# Editing a minibinder against an HTH merR-type domain-containing protein

Target, an HTH merR-type domain-containing protein from Paracoccaceae: MTRFYSETEVVARIDELTPGRLHGFLRSRVVVPVEAGDGARYRDADLARLQLLCHLIDCYDLRDDALSLVMSLVDQLNTARGDMRAVMQVLAEQPDELRQRLHADIRARRG

Starting minibinder: PSELLRELEGMRRRLEAKVAEAARAGEPVSLAEERKHKKEFLAFRKKYPNPTPEEQEAINAYKIILLGAELAHVL

Computed backbone of the complex, before any changes:
Amino acid sequence: MTRFYSETEVVARIDELTPGRLHGFLRSRVVVPVEAGDGARYRDADLARLQLLCHLIDCYDLRDDALSLVMSLVDQLNTARGDMRAVMQVLAEQPDELRQRLHADIRARRG
Amino acid sequence: PSELLRELEGMRRRLEAKVAEAARAGEPVSLAEERKHKKEFLAFRKKYPNPTPEEQEAINAYKIILLGAELAHVL
Repeated sequence: MTRFYSETEVVARIDELTPGRLHGFLRSRVVVPVEAGDGARYRDADLARLQLLCHLIDCYDLRDDALSLVMSLVDQLNTARGDMRAVMQVLAEQPDELRQRLHADIRARRG
Repeated sequence: PSELLRELEGMRRRLEAKVAEAARAGEPVSLAEERKHKKEFLAFRKKYPNPTPEEQEAINAYKIILLGAELAHVL
């Protein structure tokens, strides 16, 4: 079962997260929780993201546009990592002969 | 080394030990543990508000390690 947290629960679990900070994150859309009839629901991944956002503010004094820029780069990196993971899975499913040739070709391109 | 650098080295060793322990277990440092190190660092920054440029360089290195631990949960 997927664990969901309410707004009250996420604020309680993350010391540096205030309702004001959370509302700012929601307005700028650097975090987008699941919407339910009784309000927003946050997943474990959302908690990790909220803690990173607070860390960037507290330790690096990032604000508004800079914060959004960093989170955009994080998201792009995750997409690239996910794409690479999918490619590696497809490669692992190939016959041994083809897989060995592909590994040799990749190694040659890397130098 | 200055009192600041000596204290920072202790903080860095403790953080690196937790990162290494987590790596051996195959998981990131827990979010709760990261918050402990963050609080310690913020208190340290208040204690030493005027680092020299060399001290600031060491502080920046520590900040990168702490950020890396945070990033492990979102990447």

The site is mostly helical. The binder's second helix faces the target's Gln51 and the acidic Asp15, Glu16 and Asp58. Its third helix and tail run past the target's Tyr60, His55 and Leu52 to Leu77 and Arg81. All structures and outcomes here are predictions, with no experimental affinity data behind them. Each design is compared with the baseline, the best sequence so far, and edits are made only to the binder.

1. Val74Asn comes out far behind in the prediction. The binder's Val74, late in the third helix, rests against target Ala48 and Leu52, and its backbone hydrogen-bonds to Asn78. The variant cannot be placed reliably, probably because a polar amide suits this nonpolar patch poorly.

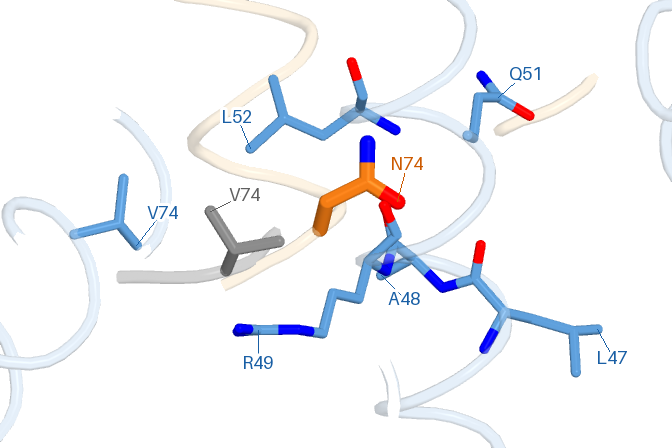
Val74Asn overlaid on the baseline pose, with the old side chain gray, the new one orange, and target residues including Ala48 and Leu52 blue. These views use one predicted model apiece and draw its polar contacts as dashes; the description keeps to bonds found in a majority of the models.

2. Leu75Arg is expected to reduce affinity sharply. The terminal leucine lies against target Leu77 and Arg81, whereas arginine yields no dependable binding mode. It may both spoil the hydrophobic contact and repel Arg81.

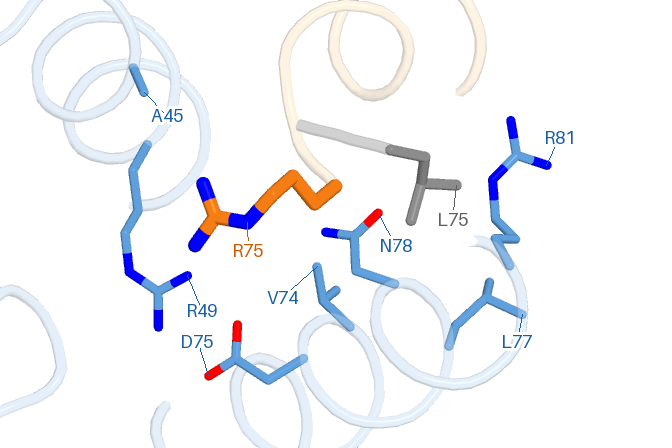
Leu75Arg overlaid on the baseline pose, near target Leu77, Asn78 and Arg81.

3. Glu70Trp underperforms in silico. In the third helix, Glu70 hydrogen-bonds to target Gln51 and touches His55. Tryptophan touches both and bonds to His55 instead. Elsewhere, binder Leu31 loses its Ala48 contact and its backbone bond to Gln51, and binder Arg35 loses its bond to Arg13. The bulky ring may be nudging the second helix out of place.

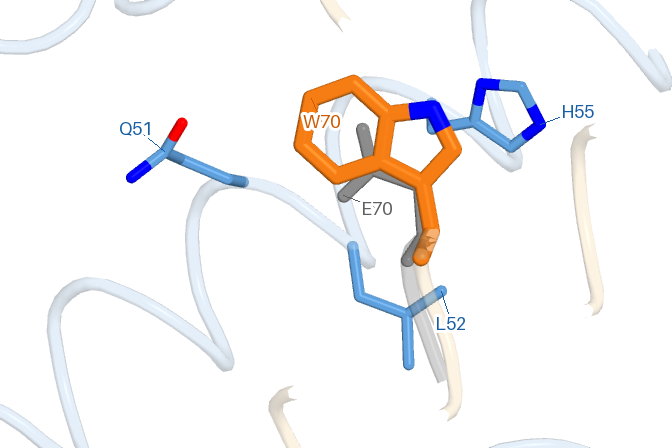
Glu70Trp with target Gln51, Leu52 and His55.

4. Leu42Ser falls far behind in the prediction. Leu42, in the second helix, leans on target Asp58, and with serine the docking becomes uncertain. A small hydroxyl side chain probably cannot supply the packing surface that leucine offers.

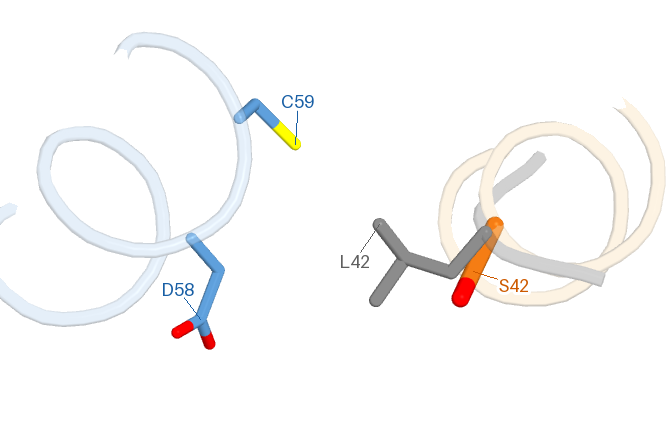
Leu42Ser beside target Asp58 and Cys59.

5. Lys63Val underperforms by a wide margin in silico. This third-helix lysine hydrogen-bonds to the backbone of target Cys59 and lies along Tyr60, to which its own backbone also bonds. No trustworthy complex emerges with valine, plausibly because it lacks both the reach and the amino group.

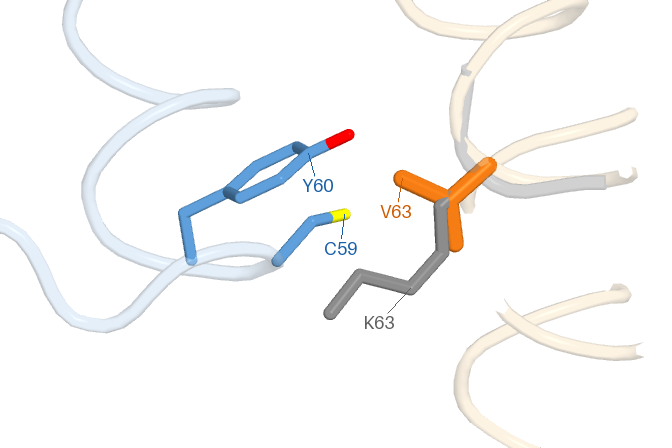
Lys63Val overlaid on the baseline pose, beside target Cys59 and Tyr60.

6. Leu71Phe is expected to reduce affinity. Leu71 meets target Leu52 from the third helix. Phenylalanine is also hydrophobic but leaves the binder's placement in doubt, which suggests that shape matters here and a rigid ring fits less well.

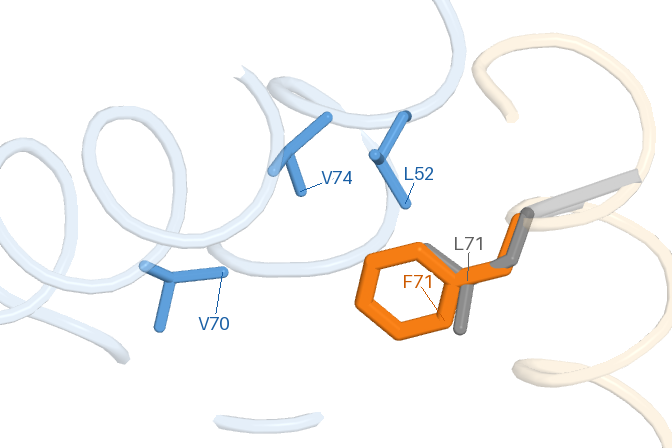
Leu71Phe with target Leu52, Val70 and Val74.

7. With Lys38Gln, the design comes out far behind in the prediction. From the second helix, Lys38 forms salt bridges with target Glu16 and Asp58 and touches Cys59. Neutral glutamine gives no convincing arrangement, so the charge pairing is probably an important anchor.

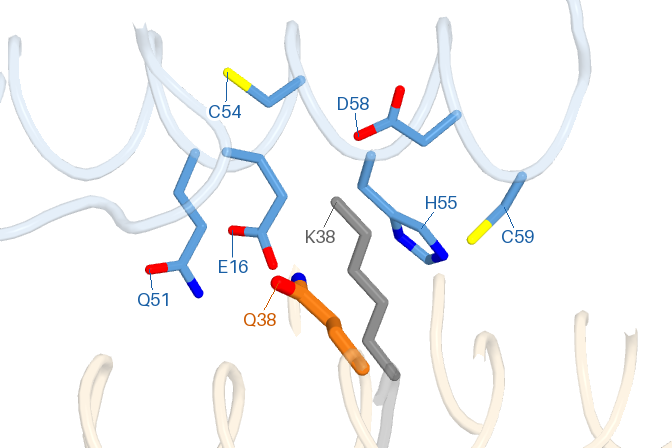
Lys38Gln among target residues including Glu16, Asp58 and Cys59.

8. Glu70Gln outperforms the baseline in silico. The hydrogen bond to target Gln51 gives way to packing against that residue, and the His55 contact remains. Glutamine keeps glutamate's size without its charge, which may make it less costly to bury. The edit is carried forward.

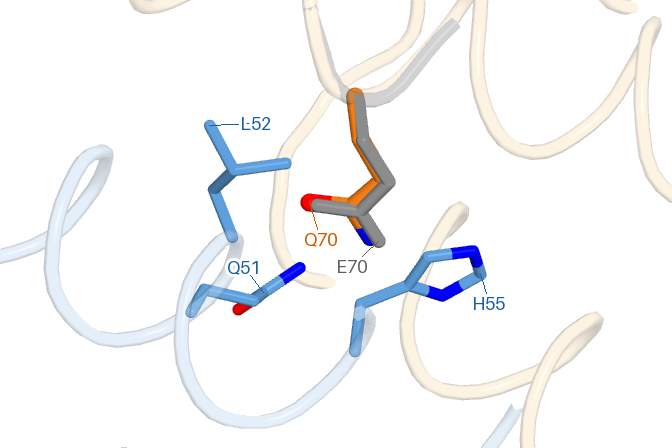
Glu70Gln with target Gln51, Leu52 and His55.

9. Lys63Leu is expected to reduce affinity greatly. In the baseline, lysine still bonds to the backbone of target Cys59 and rests on Tyr60. Leucine reaches farther than valine, yet it too leaves the complex unresolved. Hydrophobic bulk apparently cannot replace lysine's polar tip.

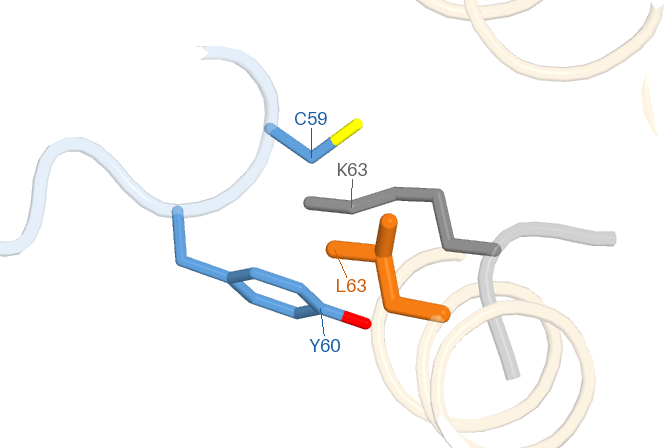
Lys63Leu beside target Cys59 and Tyr60.

10. Leu66Tyr lands far behind in the prediction. Leu66, in the third helix, sits against target His55. The tyrosine variant has no reliable placement, perhaps because its longer, hydroxyl-tipped ring crowds a space that leucine fills comfortably.

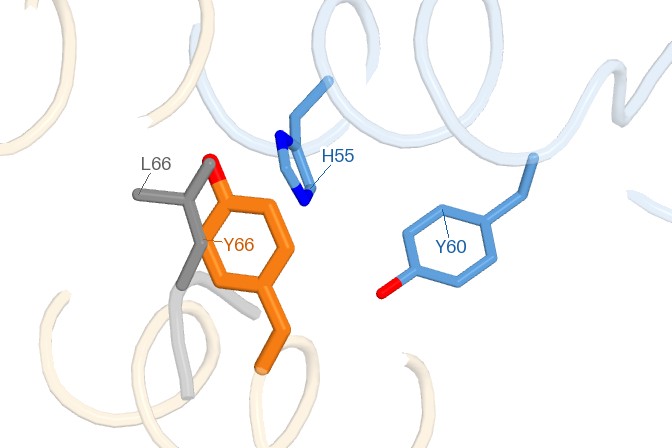
Leu66Tyr near target His55 and Tyr60.

11. Leu75Glu heavily underperforms in silico. The baseline leucine touches target Leu77 and Arg81, with a backbone hydrogen bond to the latter. Glutamate could in principle pair with Arg81, but no credible complex results. Since both charges fare poorly here, the likely common cause is lost nonpolar packing.

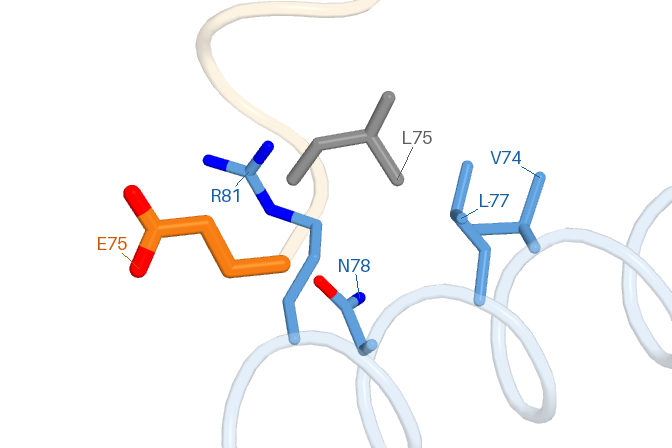
Leu75Glu overlaid on the baseline pose, near target Leu77 and Arg81.

12. Gln70His comes out behind in the prediction. Histidine keeps the contacts with target Gln51 and His55 and adds Leu52, while binder Val74 gains a contact with target Arg49. These additions do not explain the setback, though the tryptophan result also hints that rings suit this position poorly.

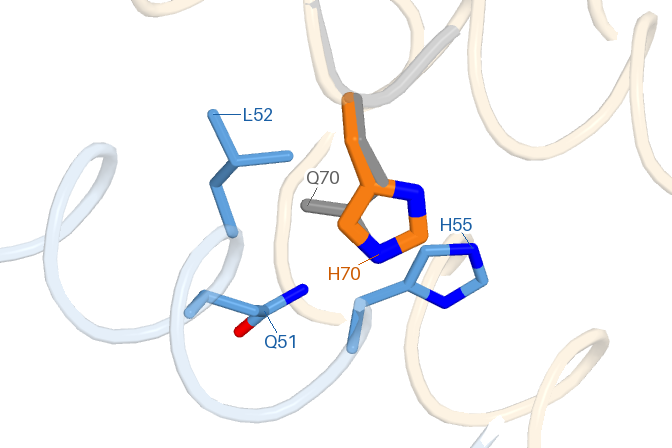
Gln70His with target Gln51, Leu52 and His55.

13. Glu34Val is expected to enhance affinity. Either residue at this second-helix position only grazes target Gln51. Binder Gln70 gains a contact with target Leu52, while binder Arg35 loses its bond to the Arg13 backbone. The contacts offer no clear cause, but shedding negative charge near a partly acidic site might help. Val34 joins Gln70 in the baseline.

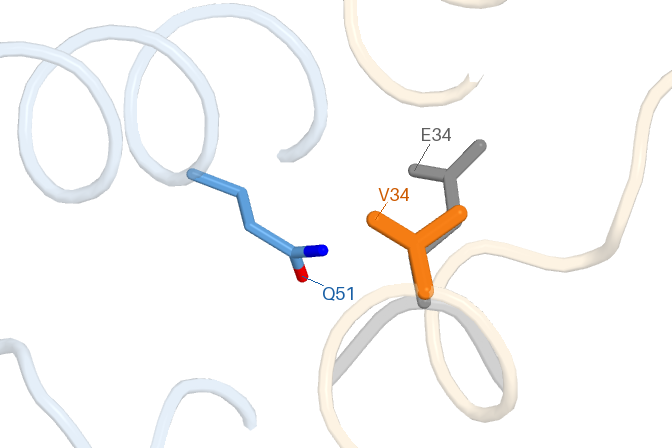
Glu34Val beside target Gln51.

14. Lys63Val, repeated on the updated baseline, again finishes far behind in the prediction. Lysine's hydrogen bonds to target Cys59 and Tyr60 give way to an uncertain binding mode. The edits retained elsewhere evidently do not make this lysine dispensable.

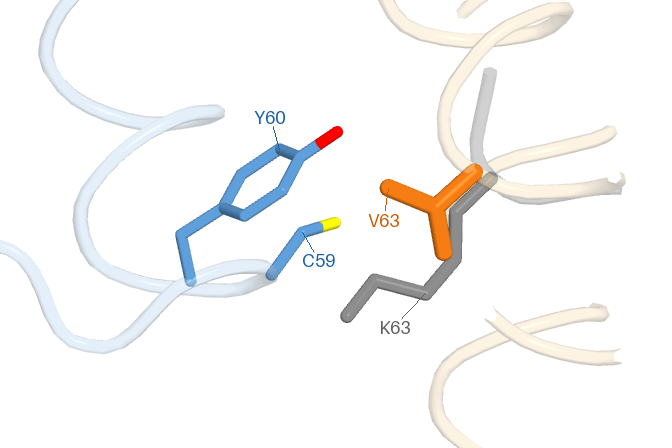
Lys63Val with target Cys59 and Tyr60.

15. Val74Leu underperforms in silico. Leucine preserves the contacts with target Ala48 and Leu52 and the backbone bond to Asn78, and it also reaches Arg49 and the target's own Val74. Touching more residues need not mean fitting better, and the smaller valine may sit here with less strain.

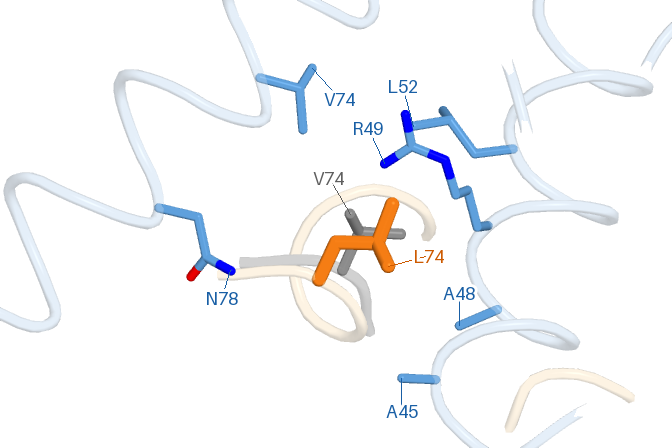
Val74Leu among target residues including Ala48, Arg49, Leu52 and Asn78.

16. Leu42Val is expected to reduce affinity. Where leucine presses against target Asp58, valine merely brushes Asp58 and Cys59, although binder Arg35 recovers its bond to the Arg13 backbone. Together with the serine result, this suggests that position 42 needs enough length to reach the target.

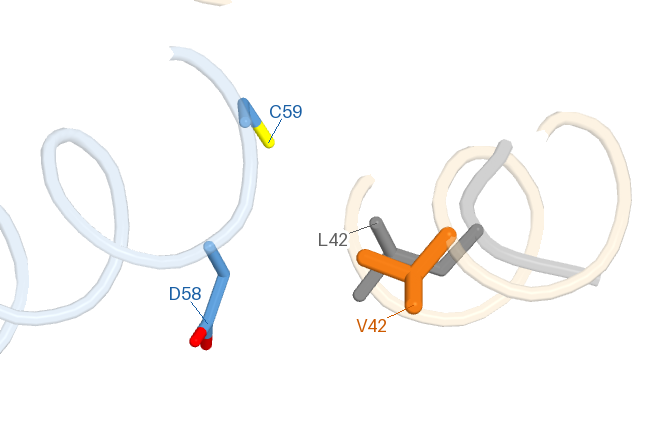
Leu42Val beside target Asp58 and Cys59.

17. Ile64Glu comes out ahead in the prediction. This third-helix position makes only glancing contact with target Tyr60 before and after. Binder Arg35 regains its bond to the Arg13 backbone, but that bond has not tracked outcomes consistently. The cause is unclear, though glutamate's liking for helices and solvent may help at the interface rim. The edit is kept.

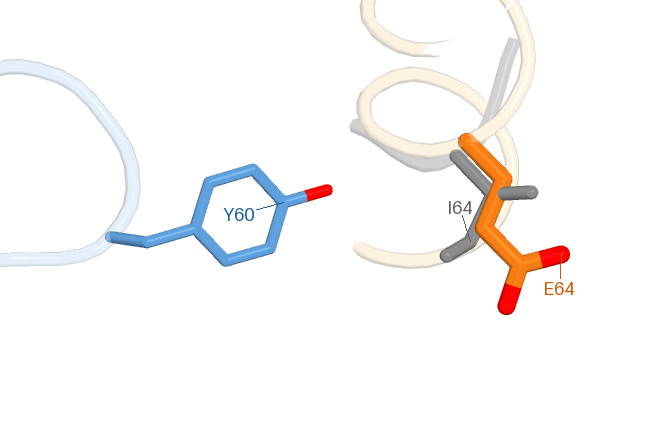
Ile64Glu beside target Tyr60.

The best design overall is Glu34Val + Ile64Glu + Glu70Gln. It comes out far ahead of the start in the prediction, with a confidently modelled interface in which Gln70 also hydrogen-bonds to target Gln51.

Final minibinder: PSELLRELEGMRRRLEAKVAEAARAGEPVSLAEVRKHKKEFLAFRKKYPNPTPEEQEAINAYKEILLGAQLAHVL

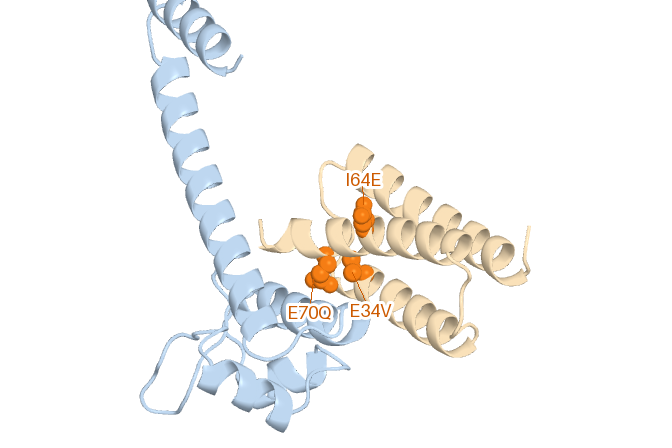
The whole final complex, with the target pale blue, the binder pale orange, and the side chains of Glu34Val + Ile64Glu + Glu70Gln as orange spheres.

Against this target, the predictions favor two lysine anchors on the binder: Lys38 paired with target Glu16 and Asp58, and Lys63 bonded to the Cys59 backbone alongside Tyr60. Around them, they favor aliphatic side chains of matching size, with leucine at binder positions 42, 66, 71 and 75 and valine at 74. Binder Leu31, Arg35, Lys39 and Leu67 also form part of the interface, but their preferences remain untested.

At position 70, neutral, flexible glutamine fares best of the residues tried. The other predicted gains lie at the rim, with valine at 34 and glutamate at 64. The predictions argue against replacing either anchoring lysine with a neutral residue, shortening residue 42, making 74 polar or larger, charging 75, or placing aromatic rings at 66, 70 or 71.